The starting design was a 91-residue minibinder set against an arthropod magnesium-dependent phosphatase 1. It sat with its last strand threaded between target strands, while two of its helices leaned on the target's helical surface. All structures and binding effects described here were computed, and none was measured in an experiment.

Target sequence: MGSDYTLWPFWVDTHVSPPFRKVKDEVIDSRGKKIKFFPEVPQILQTLKDLNIPIGIASRTSEIEGANQLTHLFDWDKYFWQKEIYPGCKTAHFERFHKSSGIPYEEMLFFDDESRNIVDLQRIKVTAILVENGMSMKELQRGLDQFAK

Starting binder sequence: MYRIRLVARDRNGRVVMEGELVSDDRDDILAKLRDFLARAFAIKRRMRPGEYLTLTPEVELDEPDPEIEQLLRIGQLLGRAINEIHFAIGN

The predicted pose of the binder on its target:
Amino acid sequence: MGSDYTLWPFWVDTHVSPPFRKVKDEVIDSRGKKIKFFPEVPQILQTLKDLNIPIGIASRTSEIEGANQLTHLFDWDKYFWQKEIYPGCKTAHFERFHKSSGIPYEEMLFFDDESRNIVDLQRIKVTAILVENGMSMKELQRGLDQFAK
Amino acid sequence: MYRIRLVARDRNGRVVMEGELVSDDRDDILAKLRDFLARAFAIKRRMRPGEYLTLTPEVELDEPDPEIEQLLRIGQLLGRAINEIHFAIGN
């Protein structure tokens, strides 16, 4: 199961039918369903980019191509420094972030909708924030406040 | 009219950057604020580990603006972070 309910309100491997396509300014799945994201996500991504803060994706979805297609069709790939999209415990995703960047886990801030992922990453000293209704500017501020202590 | 004065200080209270952002256009003041914050964080990244910046804003707005307030708060929080921050978002 992916941690999809952070950027968009569904599971890519369950609730929608890849492949996706863009028609004008809308992304739709193979059955014609309109694919949406949490409304403040573009603002969050752009704010962090404008402040030169690198952003990574860590997803456990088995629908790897579908998830990558969504970030491409939403024009979000420019925001992501590194994407780790594949099944497994998210500690593996973060190990790859660490290896490729040299950045200590203690300097990472993580948002996810699934408590098991939060627990796993807190064990390795990532500041992990549980978001229950998707990312928002309010959740971003709450996570930053916790990170800055 | 939008006026934002910002002072960035190191942990010893020394001013390392300051500026006054003035505009009649909302989009312009937001762009100036983002630019100021990006420049402040470039200075912070060149500091030693464990250093941080305290941002002190003085804001004069004709009406309260939630987006300006939110960006200022985000900037203050990012400045206070002892370590450089990297975001990861679950998906």

The binder's strand, His86 to Gly90, formed backbone hydrogen bonds with the target's Pro54, Gly56 and Ala58 on one side and Glu107, Leu109 and Phe111 on the other. The binder's first helix lay by target Asp50 and Leu51, and its second ran along the target helix bearing Met137, Gln141 and Leu144. Each candidate was made from the best design so far, called the template, and compared with it.

The first candidate combined Q70K, L78M and N91Q. On the binder's second helix, Gln70 had touched target Met137, and Leu78 had touched target Ile53 and Leu144. The terminal Asn91 had rested on target Leu7 and Trp8 and hydrogen-bonded to Ala58 and Ser59. Predicted binding was reduced. The candidate could not be placed reliably, and the loss could not be traced to any one substitution.

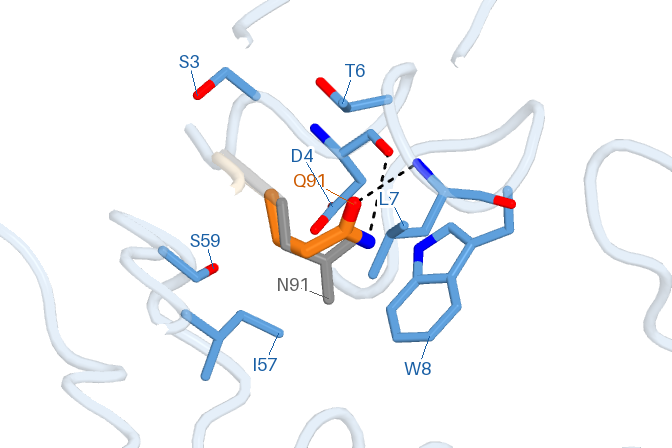
N91Q near target Leu7, Trp8 and Ser59, with the old side chain in gray, the new one in orange and target residues in blue. In every panel, a dashed line is a polar contact in that particular model; only those that persist from model to model count as bonds in the text.

I89L altered a strand residue that had nestled against target Thr6, Leu7 and Ile55. It left predicted binding essentially unchanged. Leucine kept the backbone bonds to target Gly56 and Ala58 and exchanged the Thr6 contact for Phe111, apparently an even trade between similar hydrophobic side chains. The starting design remained the template.

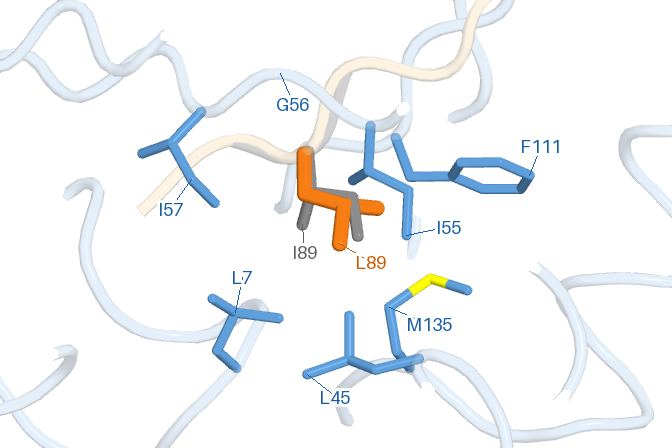
I89L among target Leu7, Ile55 and Phe111.

Q70Y put an aromatic ring in place of the glutamine beside target Met137. This was predicted to destabilize the complex. No dependable pose emerged, so it was only a guess that the ring was too bulky for the site.

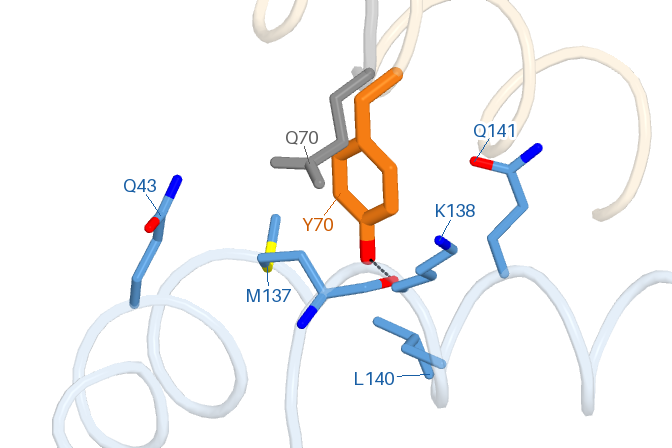
Q70Y beside target Met137, Lys138 and Gln141.

E84R, G90Y and N91G came together. The binder's loop residue Glu84 had only grazed target Glu107 and Phe147, Gly90 had bonded through its backbone to target Thr6 and Phe111, and Asn91 had held the strand's tip by target Trp8 and Ser59. The set was predicted to be harmless but no improvement. Arg84 hardly engaged the target, while Tyr90 lay against target Phe110, Phe111 and Asp112 and hydrogen-bonded to Lys90. Gly91 paired instead with target Gly2 and Ser3, and binder Ile89 lost its backbone bond to Ala58, so gains and losses may have cancelled.

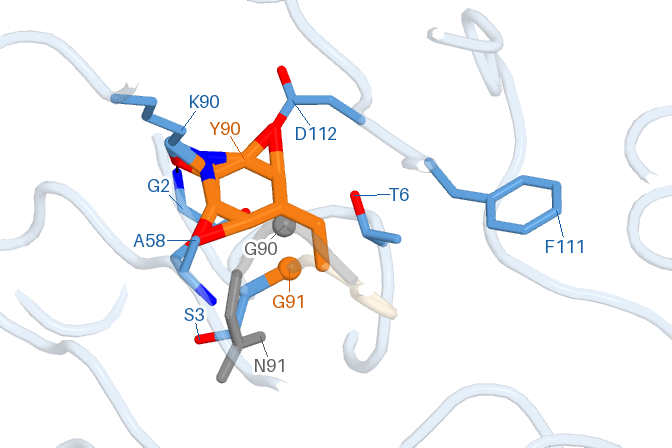
G90Y and N91G with target Gly2, Ser3, Lys90, Phe111 and Asp112.

F87R replaced a strand phenylalanine surrounded by target Leu48, Ile53, Ile55, Leu109, Phe111, Leu140 and Leu144. The substitution was computed to be unfavorable. Its pose was uncertain, but a positive charge would probably be costly to bury among so many nonpolar side chains.

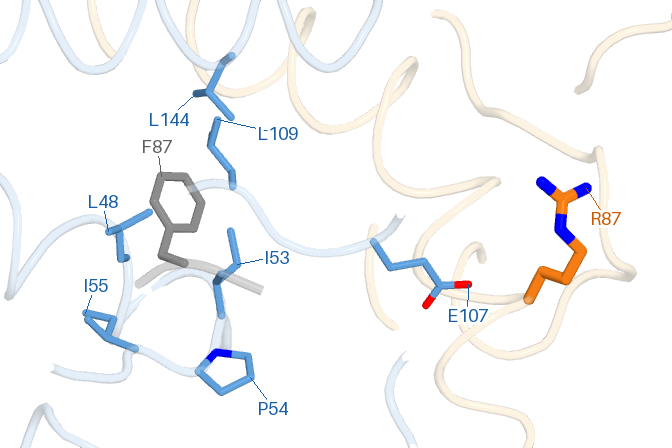
F87R, laid onto the earlier design's pose, with target Leu48, Ile53, Ile55, Leu109 and Leu144.

F87D placed a short acidic side chain in the same hydrophobic pocket. It underperformed in silico and gave no trustworthy pose. With both signs of charge faring poorly, the likely problem was stripping water from a charged group while giving up the ring's packing.

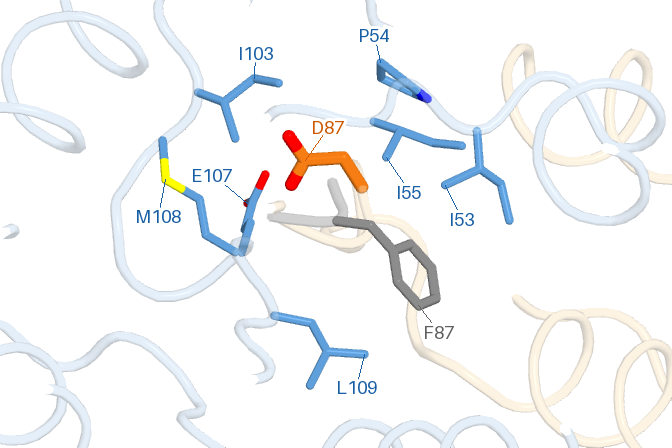
F87D near target Ile53, Ile55 and Leu109.

Another candidate carried L37F, I74K and F87M. The binder's Leu37 had touched target Leu51 from the first helix, Ile74 had met target Gln141 and Leu144 from the second, and Phe87 had filled the pocket. Together they were predicted to be harmful, and the binder's position was unresolved. Methionine preserved the nonpolar character at 87, so the lysine or the larger ring at 37 could just as well have been responsible.

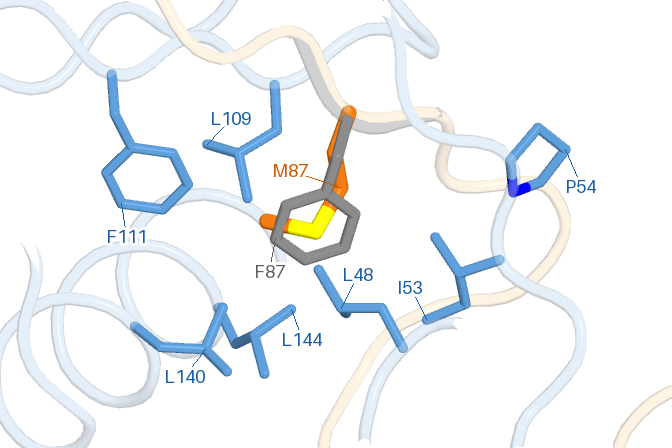
F87M with target Leu48, Ile53, Leu109, Phe111 and Leu144.

L77H changed a second-helix leucine that had lain across target Leu144 and Asp145. Predicted binding fell. There was no reliable structure to inspect, though a polar imidazole may cover the target's leucine less well than an aliphatic side chain does.

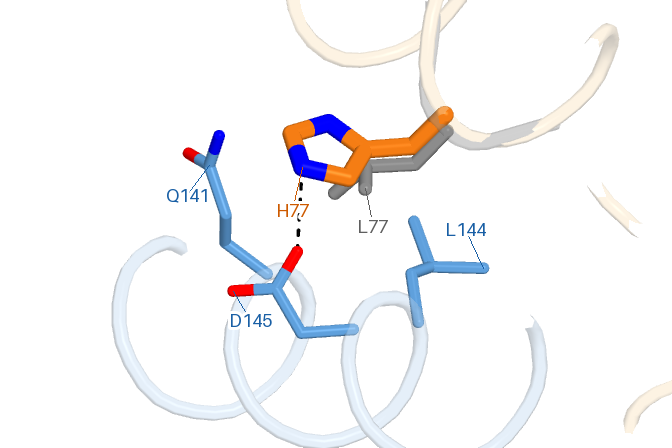
L77H facing target Gln141, Leu144 and Asp145.

L78F, I85Y and I89N replaced three aliphatic binder residues. Leu78 had contacted target Ile53 and Leu144, the loop residue Ile85 had contacted target Ile53, Leu109 and Phe147, and Ile89 had sat by target Leu7 and Ile55. The combination was computed to be unfavorable and yielded no credible pose. Crowding by the two rings was one possible cause, and the loss of packing at 89 another.

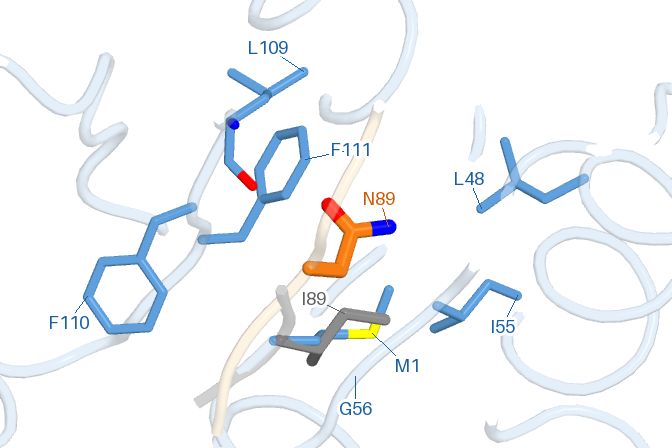
I89N near target Ile55, Gly56 and Phe111.

I74A, I85Y and I89A again put tyrosine in the loop by target Phe147, and trimmed the isoleucines that had touched target Leu144 and Leu7, respectively. This was predicted to destabilize the complex severely. The pose was again in doubt. Two alanines would remove considerable hydrophobic surface, but their effect could not be separated from the tyrosine's.

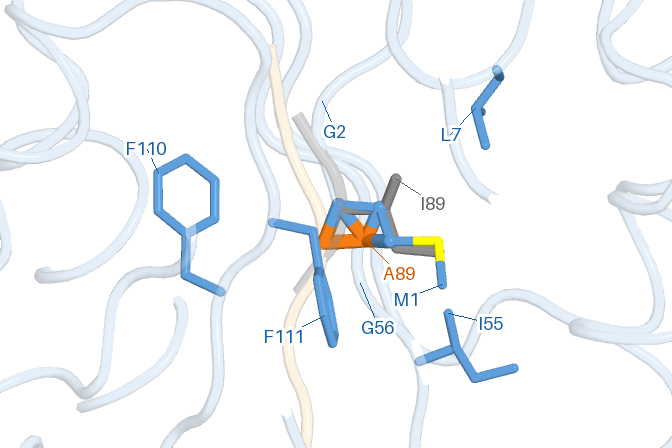
I89A near target Leu7, Ile55 and Phe111.

G90Y was then tried alone, at the glycine whose backbone had bonded to target Thr6 and Phe111. Predicted binding stayed about the same. The ring touched only target Phe111, and binder residues 89 and 91 lost their backbone bonds to target Ala58. Tyrosine seemed to be accommodated at some cost to strand pairing, and the starting design was still the template.

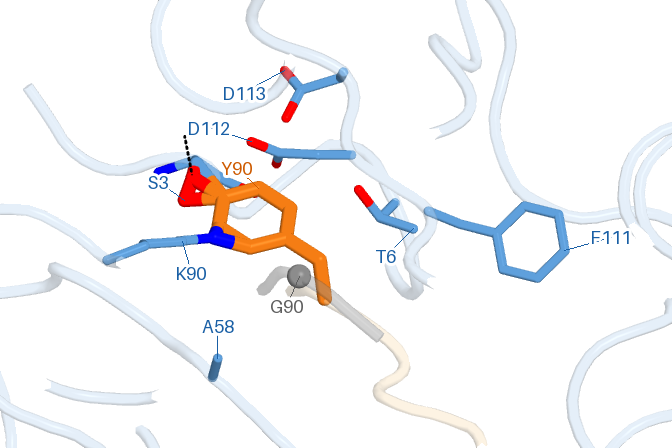
G90Y with target Thr6, Ala58, Lys90 and Phe111.

I89T swapped the isoleucine by target Thr6, Leu7 and Ile55 for a smaller branched residue bearing a hydroxyl. Predicted binding was greatly improved, and this candidate became the template. The pose shifted, with the strand sliding so that binder Phe87 took over the backbone bonds to target Gly56 and Ala58. Thr89 now paired with target Thr6 and Leu7, touched Trp8 and Ile57, and hydrogen-bonded to Ser59. The gain may have come from this whole rearrangement more than from the hydroxyl alone.

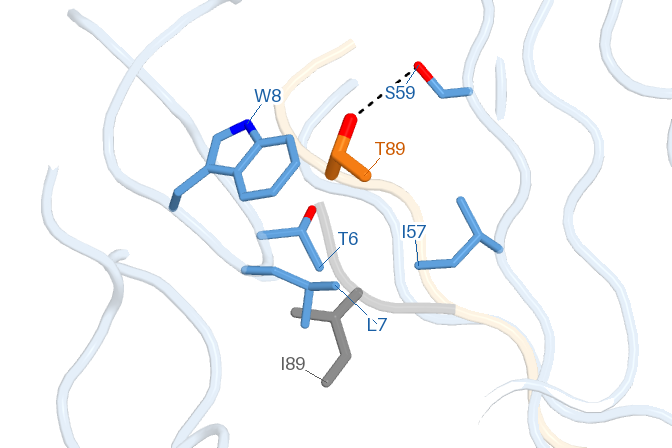
I89T, with the old binder laid onto the new pose, near target Thr6, Leu7, Trp8 and Ser59.

R34Y, F87L and A88I were added to that template. Arg34, on the binder's first helix, had formed a salt bridge with target Asp50. Phe87 had been lodged among target residues including Leu7, Leu48, Ile55 and Phe111, and Ala88 had touched target Thr6, Phe110 and Asp112. The trio was predicted to stabilize the complex and was carried forward.

The pose moved again, returning the strand to its original pairing. Tyr34 hydrogen-bonded to target Thr47 and covered Asp50 and Leu51, while Leu87 touched target Leu48 and Phe111. On the strand's other face, Ile88 reached target Trp81, Phe94, Phe97 and Phe110. Filling that aromatic cluster plausibly helped, although this candidate could not show which substitution mattered most.

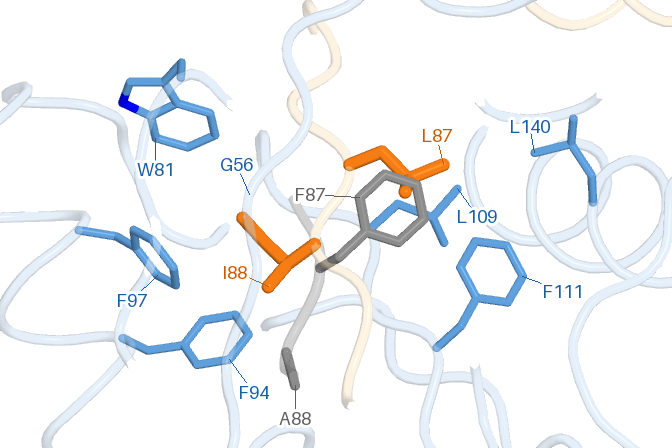
F87L and A88I, with the old binder laid onto the new pose, among target Trp81, Phe94, Phe97 and Phe111.

T89D acted on a threonine that by now touched target Leu7 and Ile57 and was paired with Gly56 and Ala58. It underperformed in silico by a wide margin. Asp89 abandoned that pairing and bonded to target Met1, while binder Ile85 and Leu87 lost hydrophobic contacts. The carboxylate was probably too costly to bury, which may have driven the strand out of place.

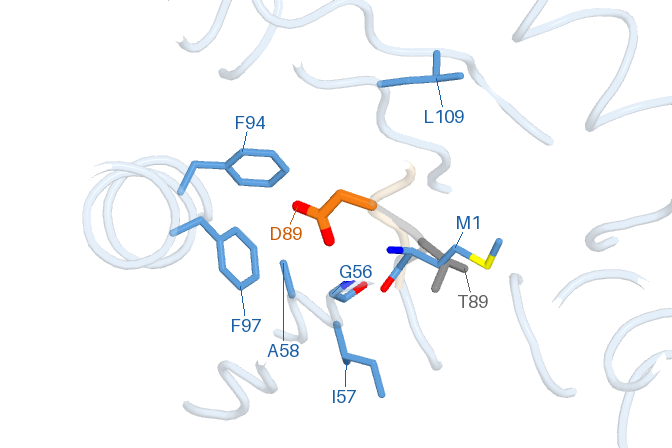
T89D, with the old binder laid onto the new pose, near target Met1, Gly56, Ile57 and Ala58.

T89L gave the same position, beside target Leu7 and Ile57, a larger nonpolar side chain. This was predicted to be helpful, and it became the template. Leu89 kept the backbone pairing and fitted against target Leu7, Ile55, Phe111 and Met135. Leucine had merely matched isoleucine in the starting design, where threonine beat both, so the preference evidently depended on context. With the strand back in its original alignment, threonine lacked its bond to target Ser59, and fuller packing likely counted for more.

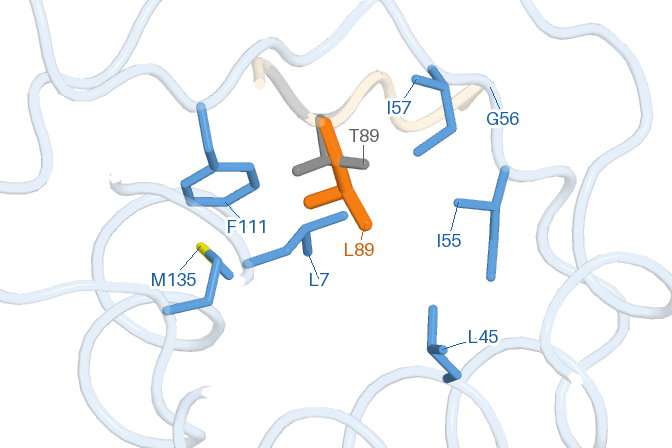
T89L among target Leu7, Ile55, Phe111 and Met135.

Y34R restored arginine where tyrosine had touched target Thr47, Asp50 and Leu51 and hydrogen-bonded to Thr47. Predicted binding was reduced. Arginine kept a hydrogen bond to target Thr47 and regained the Asp50 salt bridge, but it missed Leu51. The ring's broader packing appeared to be worth more here than the charge pair.

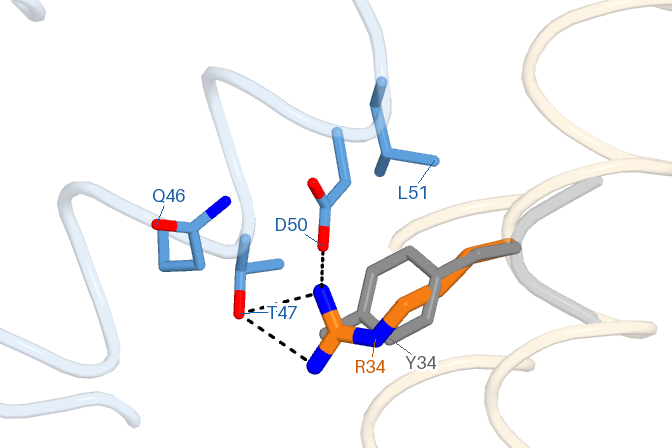
Y34R beside target Thr47, Asp50 and Leu51.

The best design overall therefore carried R34Y, F87L, A88I and I89L, the last reached by way of threonine. Its predicted binding was greatly improved over the start, and its interface was modelled with confidence.

Final binder sequence: MYRIRLVARDRNGRVVMEGELVSDDRDDILAKLYDFLARAFAIKRRMRPGEYLTLTPEVELDEPDPEIEQLLRIGQLLGRAINEIHLILGN

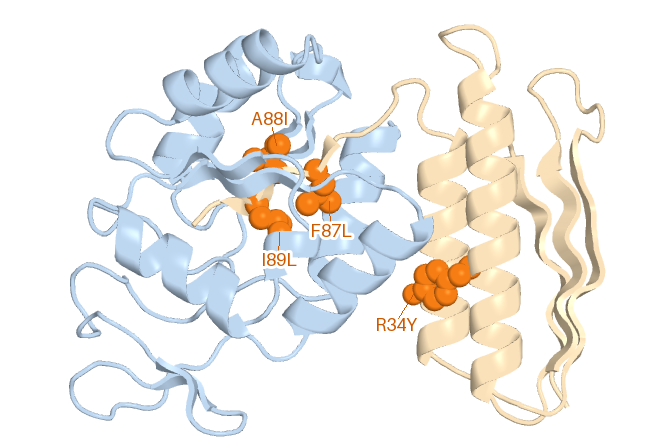
The final complex, with the target in pale blue, the binder in pale orange and side chains that differ from the start as orange spheres.

For this target, the predictions favor a binder strand at 86 to 90 that pairs with target backbone on both edges and presents nonpolar side chains on both faces. In the best design, that meant leucine at 87 by target Leu48 and Phe111, isoleucine at 88 in the aromatic cluster around target Phe94, and leucine at 89 by target Leu7 and Met135. The substitutions at 87 and 88 were never tested apart, and threonine suited 89 when the strand shifted. Outside the strand, the predictions favor tyrosine at 34 over target Thr47 and Leu51, and keeping Gln70 and Leu77 against the target's Met137 and Leu144. Aliphatic residues at 74, 78 and 85 also look worth keeping, though that evidence came only from combined substitutions. Tyrosine at 90 brought no predicted gain, and the changes to avoid are a charge at 87, aspartate at 89, tyrosine at 70 and histidine at 77.